# Design review: a minibinder for an Asgard SCP2 domain protein

The target is an SCP2 domain-containing protein from the Asgard group of archaea, and the sequence used here may be a single domain of it. Its binding site is mostly helical, with phenylalanine, leucine and methionine side chains alongside polar residues and several glutamates.

Target sequence: MKQLMIGLQRRNELMSQLQEFFKFLMTQANSKDDLKKALADWVGPYHGKILQVHTEEGDQYMVVRKDKITLHDGVYPSPDVIFKAKAEVLLGIFTGEVPFKNTMKDGSLQVIGNANEADPLANLILQVMMGAM

Starting binder, 83 residues: MGKMNPEEVEKKIEEAIELAKKDPKEAYALIIKIYEDYKKQIEESGKSTGRSNFLLRYAKFFIRKAKEMAEEEEARKARGEPN

In silico complex, binder last:
């Protein structure tokens, strides 16, 4: 019983760290005018773009519109780009601990869909993390 | 530094980030102190959460960025350029 409860608590805490990052990303991007402009530039002529994320913790997708980001559980039918990686790899990329290019090269991150969107999206996320410093 | 809740830690990090725009060397030292104090607090409590782990990562990110900004400021001074 104790070891099962400890295991469940640890899983919740790990999912909570990635979830906390996504919530932070939404909060920063949704509250700052210069980051909204960066969102609009990435979205371009579309109403919105979908980033699908697949990790060992489950599936989530972000709906990136010109003026806001929203986060959803599950799988979007036709996402614009899919990131498939372990949660720790994604956290390392998004916090600048691991170079994005290295993770694609060694296969720890799989990018599926429009490859031309992956580099600009990674730069957008790092820009949000810097808080427009 | 006393015992901090996550909201206080986040606020202190944001204040240090703002300081980095004017004095990245001082911001670097401040962010390191916030990180080390909070990390020690979590280790002593024996209780970490997704929020506390994310905030430690957030602080580490800005330690690296403040260091880069301080190094760039020193390089500009060595070239005789204004801040």
């Amino acid at each position: 019983m104790k070891q099962l409860m400890i295991g469940l608590q640890r899983r919740n805490e790990l999912m909570s760290q990635l979830q906390e990052f996504f919530k932070f990303l939404m909060t920063q991007a949704n509250s700052k005018d210069d980051l909204k402009k960066a969102l609009a530039d990435w979205v371009g002529p579309y109403h919105g773009k979908i980033l699908q994320v697949h990790t060992e913790e489950g599936d989530q997708y972000m709906v990136v519109r010109k003026d806001k980001i929203t986060l959803h559980d599950g799988v979007y039918p036709s996402p614009d780009v899919i990131f498939k990686a372990k949660a720790e790899v994604l956290l390392g990329i998004f916090t600048g601990e691991v170079p994005f290019k290295n993770t694609m090269k060694d296969g720890s991150l799989q990018v599926i869909g429009n490859a031309n969107e992956a580099d600009p999206l990674a730069n957008l996320i790092l820009q949000v993390m810097m808080g427009a410093m | 530094m006393g015992k901090m809740n996550p909201e206080e830690v986040e606020k202190k990090i944001e204040e240090a980030i703002e300081l980095a725009k004017k004095d990245p060397k001082e911001a670097y030292a401040l962010i390191i102190k916030i990180y080390e104090d909070y990390k020690k607090q979590i280790e002593e409590s024996g209780k970490s959460t997704g929020r506390s782990n994310f905030l430690l990562r957030y602080a580490k990110f800005f330690i690296r960025k403040a260091k880069e900004m301080a190094e760039e400021e020193e390089a500009r001074k060595a070239r005789g350029e204004p801040n």

The binder meets the site mainly through its third helix. Its Phe54, Tyr58, Phe61 and Phe62 cover a nonpolar surface that includes target Phe21, Phe24, Met129, Met130 and Met133, while its Arg51, Arg57 and Arg64 lie against target glutamates. All structures and binding changes described here are computational predictions rather than experimental observations.

## The start of helix 3 and the central contacts

The first candidate, Gly2Glu + Gly50Ala, underperforms the starting design in silico. Binder Gly2 sits in a loop with no lasting target contact, and Gly50, in helix 3, only grazes target Glu13, Ser16, Gln17 and Glu20. The variant has no reliable bound structure, and the effects of the two replacements cannot be separated.

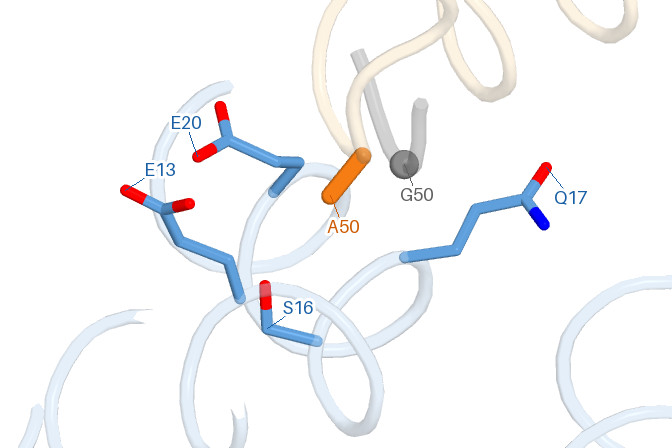
Gly50Ala near target Glu13, Ser16, Gln17 and Glu20, with the old residue in gray, the new one in orange and target residues in blue. Dashes in these pictures mark polar contacts in a single prediction; a bond that most other predictions lack is treated as absent in the text.

Arg57Met + Ala66Phe, both in helix 3, is predicted to bind better and becomes the working design. Binder Arg57 forms a hydrogen bond to target Gln17 and salt bridges with Glu88 and Glu97. Methionine gives these up, stays against target Leu91 and Thr95, and adds Phe21. Binder Phe66 reaches target Met133, where alanine makes no stable contact, and binder Arg64 gains a salt bridge with target Glu97. Added nonpolar contact may explain the gain, but neither replacement can be credited alone.

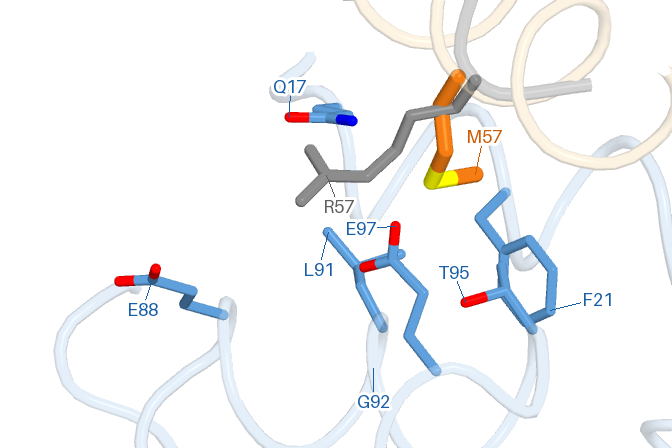
Arg57Met among target Gln17, Phe21, Glu88, Leu91, Thr95 and Glu97.

With Gly50Glu + Lys65His, predicted binding is far worse. In the working design, binder Gly50 makes a backbone-to-backbone hydrogen bond with target Met15, and binder Lys65, further along the helix, rests on target Met130. The variant cannot be placed with confidence. A side chain at position 50 may obstruct the close backbone approach, though the histidine could also contribute.

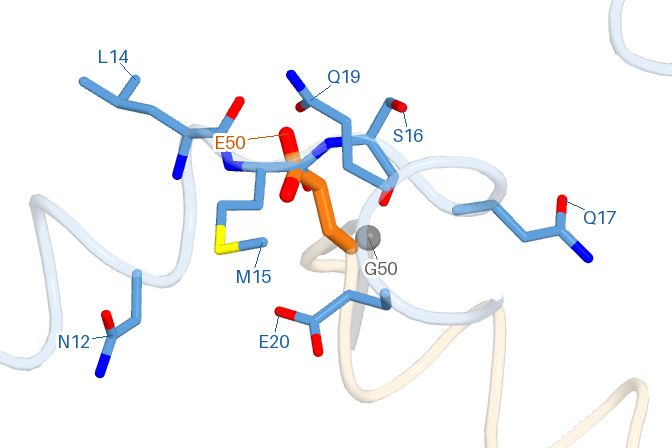
Gly50Glu laid onto the earlier design's pose, near target Met15, Ser16, Gln17 and Glu20.

Tyr58Arg underperforms the working design in silico. The binder's tyrosine lies against target Phe24 and Met129, whereas arginine keeps only Phe24, and neighboring binder Met57 loses target Phe21. An aromatic ring probably covers this nonpolar patch better than a flexible, charged chain.

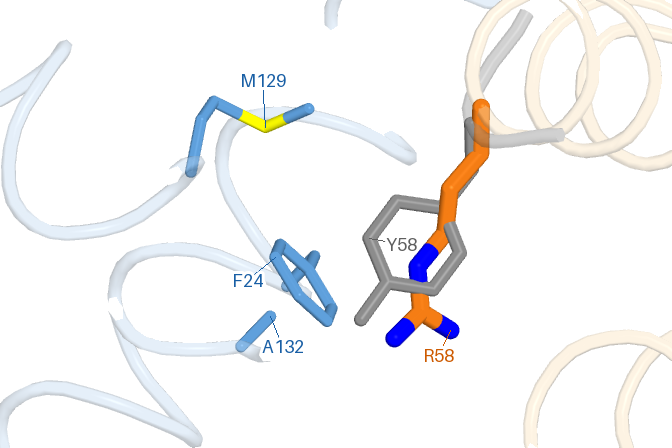
Tyr58Arg beside target Phe24, Met129 and Ala132.

Met57Lys is predicted to bind far worse. Binder Met57 nestles against target Phe21, Leu91 and Thr95, and with lysine no dependable pose emerges. Despite the nearby target glutamates, a positive charge alone appears insufficient, perhaps because lysine's ammonium group is costly to bury beside nonpolar residues.

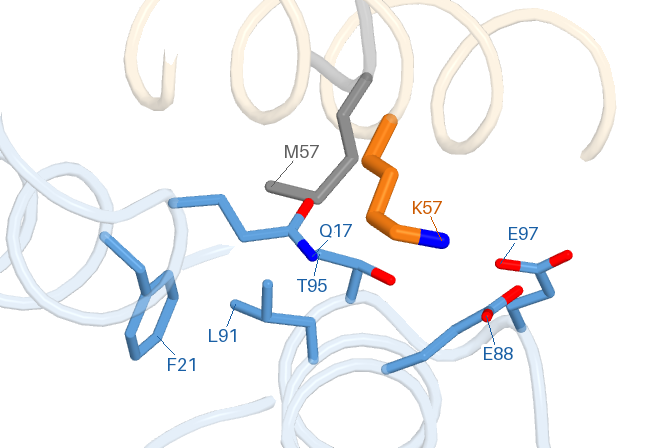
Met57Lys with target Phe21, Glu88, Leu91, Thr95 and Glu97.

Arg51Leu + Met57Arg underperforms in silico by a wide margin. Binder Leu51, early in helix 3, still touches target Glu20. Binder Arg57 trades target Phe21 for the hydrogen bond to Gln17 and the salt bridges with Glu88 and Glu97. These contacts do not readily explain so large a drop. Removing a positive charge beside target Glu20 is a possible cause, but it is not tested separately.

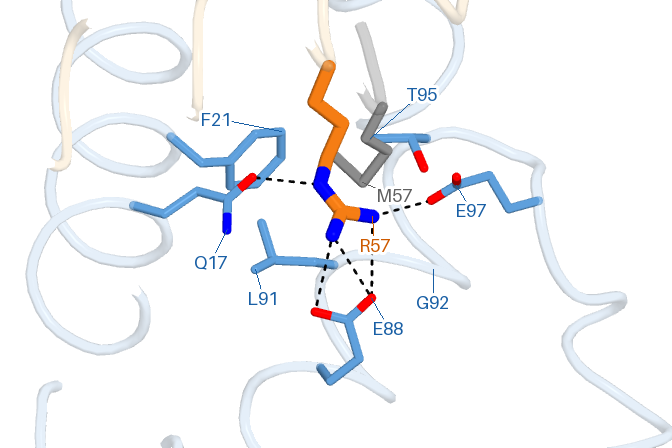
Met57Arg among target Gln17, Phe21, Glu88, Leu91, Thr95 and Glu97.

## The flanks of the binding helix

Gly50His is predicted to bind far worse than the working design, and its placement on the target is uncertain. Because this replacement comes alone, it shows that binder position 50 is sensitive in its own right. The ring plausibly finds no room where glycine's backbone bonds to that of target Met15.

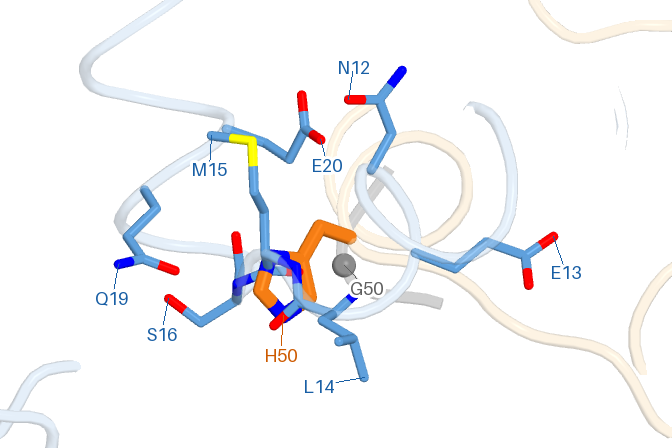
Gly50His laid onto the earlier design's pose, near target Leu14, Met15, Ser16 and Glu20.

Phe66Tyr also underperforms heavily in silico. Binder Phe66 leans on target Met133, and the tyrosine variant yields no trustworthy complex. The only difference is a hydroxyl group, which may crowd its surroundings or be buried without a hydrogen-bond partner.

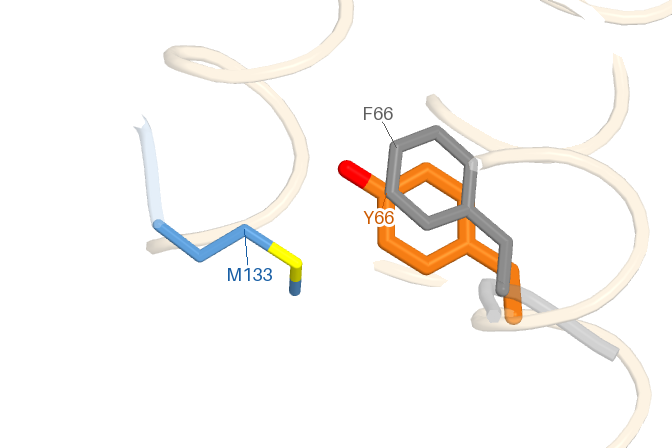
Phe66Tyr laid onto the earlier design's pose, beside target Met133.

For Arg51Gln + Arg64Trp, the prediction is much worse binding. Binder Arg51 lies against target Glu20, while binder Arg64 hydrogen-bonds to the backbone of target Thr95 and pairs with Glu97. Both replacements remove a positive charge next to an acidic residue, which may be the cost. The variant has no reliable pose, and either change could be responsible.

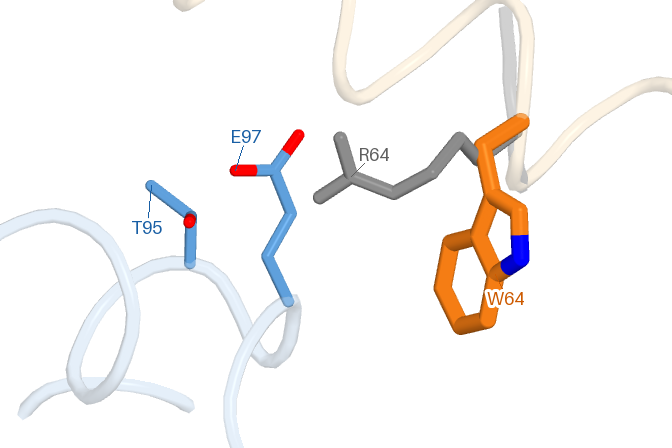
Arg64Trp laid onto the earlier design's pose, beside target Thr95 and Glu97.

Gly50Ala on its own is predicted to bind far worse, again with no well-defined complex. Even a methyl group seems too much where the binder's backbone meets target Met15. A lack of space would fit the glutamate and histidine results as well.

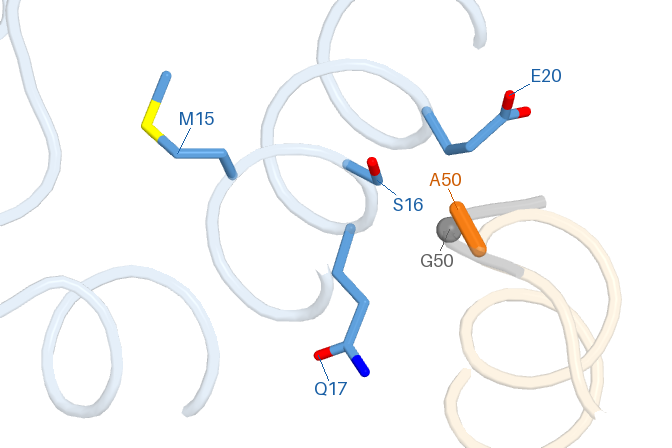
Gly50Ala near target Met15, Ser16, Gln17 and Glu20.

Arg51Lys + Met57Ala sharply underperforms the working design in silico. Lysine preserves the binder's charge near target Glu20 but changes its shape, and alanine removes most of the side chain that touches target Phe21, Leu91 and Thr95. An unfilled space at position 57 is a reasonable guess, although the paired changes and an unresolved pose leave the cause open.

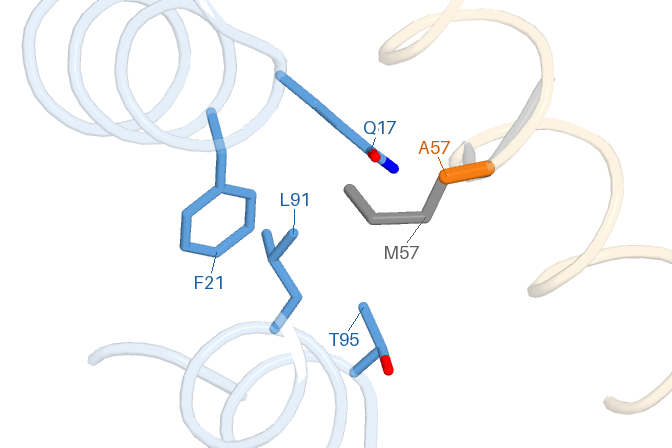
Met57Ala laid onto the earlier design's pose, with target Gln17, Phe21, Leu91 and Thr95.

## The methionine patch and the acidic edge

Phe61Met outperforms the working design in silico and is carried forward. At this central position of helix 3, phenylalanine touches target Thr95, Leu126, Met129 and Met130. Methionine keeps all but Leu126, and binder Phe54 gains contact with target Met129. The flexible side chain may let the helix settle more comfortably against the target's methionines.

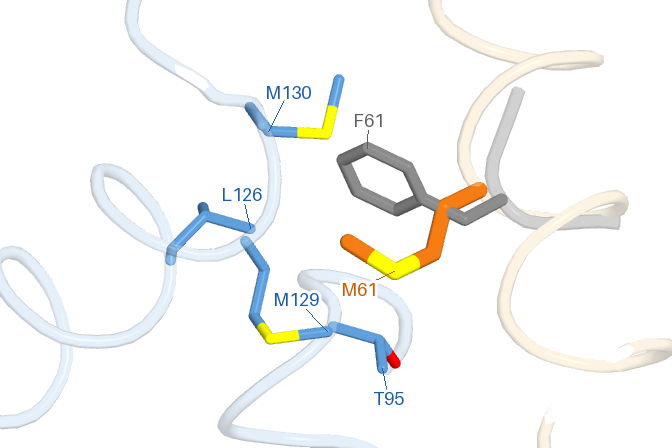
Phe61Met against target Thr95, Leu126, Met129 and Met130.

Met57Arg + Tyr58Arg performs about level with the new working design in silico and is not adopted. Binder Arg57 exchanges target Phe21 for polar bonds to Gln17, Glu88 and Glu97, while binder Asn53 loses a backbone hydrogen bond to target Gln17. Binder position 58 touches target Phe24 both before and after. Since Tyr58Arg alone is unfavorable in the earlier background, the two replacements may offset each other.

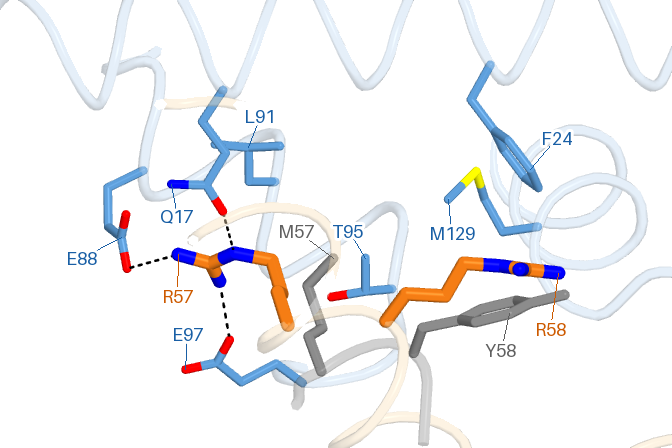
Met57Arg + Tyr58Arg with target Gln17, Phe24, Glu88, Glu97 and Met129.

Phe62Leu is predicted to bind worse. The binder's phenylalanine spans target Met130 and Met133, but leucine reaches only Met133. Binder Phe54 also loses target Met129, and binder Met69 loses target Met133, suggesting that the larger ring supports packing along much of the helix.

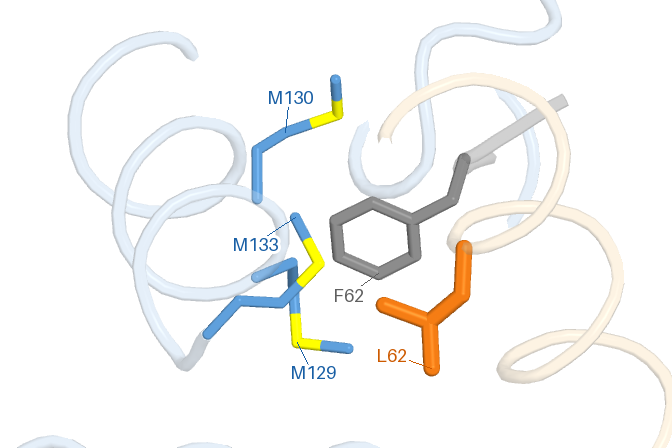
Phe62Leu beside target Met129, Met130 and Met133.

Met57Arg + Glu71Lys is predicted to bind better and becomes the working design. Binder Arg57 gives up target Phe21, keeps Leu91 and Thr95, hydrogen-bonds to Gln17 and forms salt bridges with Glu88 and Glu97. Binder Asn53 again loses its backbone hydrogen bond. Position 71, late in helix 3, has no persistent target contact as either residue, so any effect is probably indirect, perhaps through a more positive binder facing an acidic site. Neither replacement is isolated here.

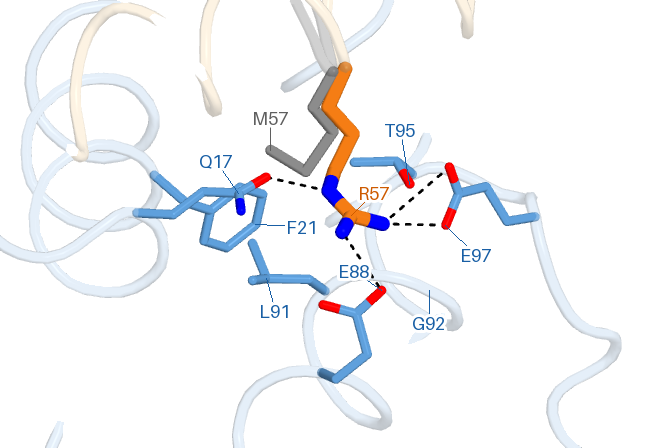
Met57Arg with target Gln17, Phe21, Glu88, Leu91, Thr95 and Glu97.

Arg57His greatly underperforms that design in silico. Histidine touches target Leu91 and hydrogen-bonds to Glu97, but loses Gln17, Thr95 and arginine's salt bridges. A new salt bridge from binder Lys60 to target Glu97 does not make up the difference. The shorter, mostly neutral ring seems unable to span this part of the site.

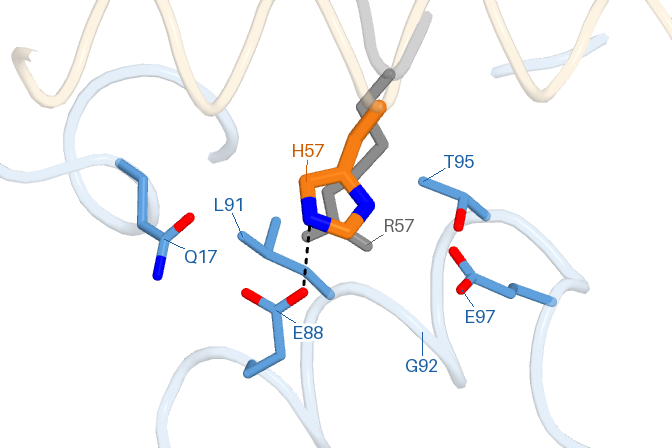
Arg57His among target Gln17, Glu88, Leu91, Thr95 and Glu97.

## The whole interface

The best design overall carries Phe61Met + Ala66Phe + Glu71Lys, with position 57 back at its original arginine. It is predicted to bind far better than the starting design, and its interface is modelled with confidence.

Final sequence: MGKMNPEEVEKKIEEAIELAKKDPKEAYALIIKIYEDYKKQIEESGKSTGRSNFLLRYAKMFIRKFKEMAKEEEARKARGEPN

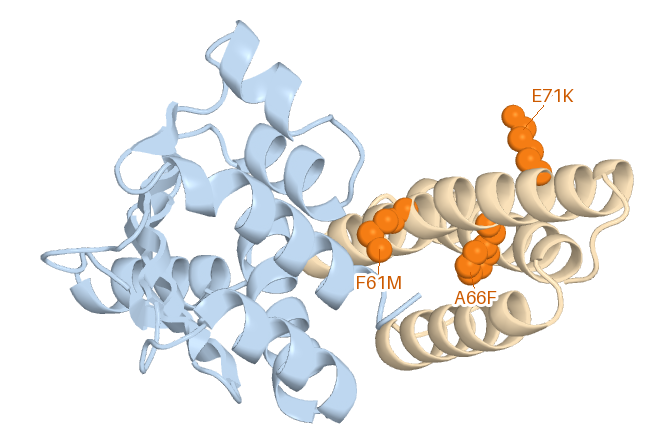
The final complex, with the target in pale blue, the binder in pale orange and the side chains that differ from the start as orange spheres.

The predictions favor a helix with a continuous nonpolar face. Binder Phe54 and Tyr58 cover target Phe24 and Met129, a flexible Met61 meets target Thr95, Met129 and Met130, and binder Phe62 and Phe66 join Ile17 and Met69 around target Met133. Binder position 57 appears to need a long side chain that lies along target Leu91 and Thr95. Methionine adds target Phe21, whereas arginine, present in the best design, reaches target Gln17, Glu88 and Glu97. No candidate compares the two without another change.

The predictions also favor keeping binder Arg51 and Arg64 beside target Glu20 and Glu97, although that evidence, like the case for binder Lys71, comes only from paired replacements. On the binder, they argue against lysine, histidine and possibly alanine at 57, arginine at 58 on its own, leucine at 62 and tyrosine at 66. Position 50 is best left as glycine, since every candidate with a side chain there is predicted to bind worse.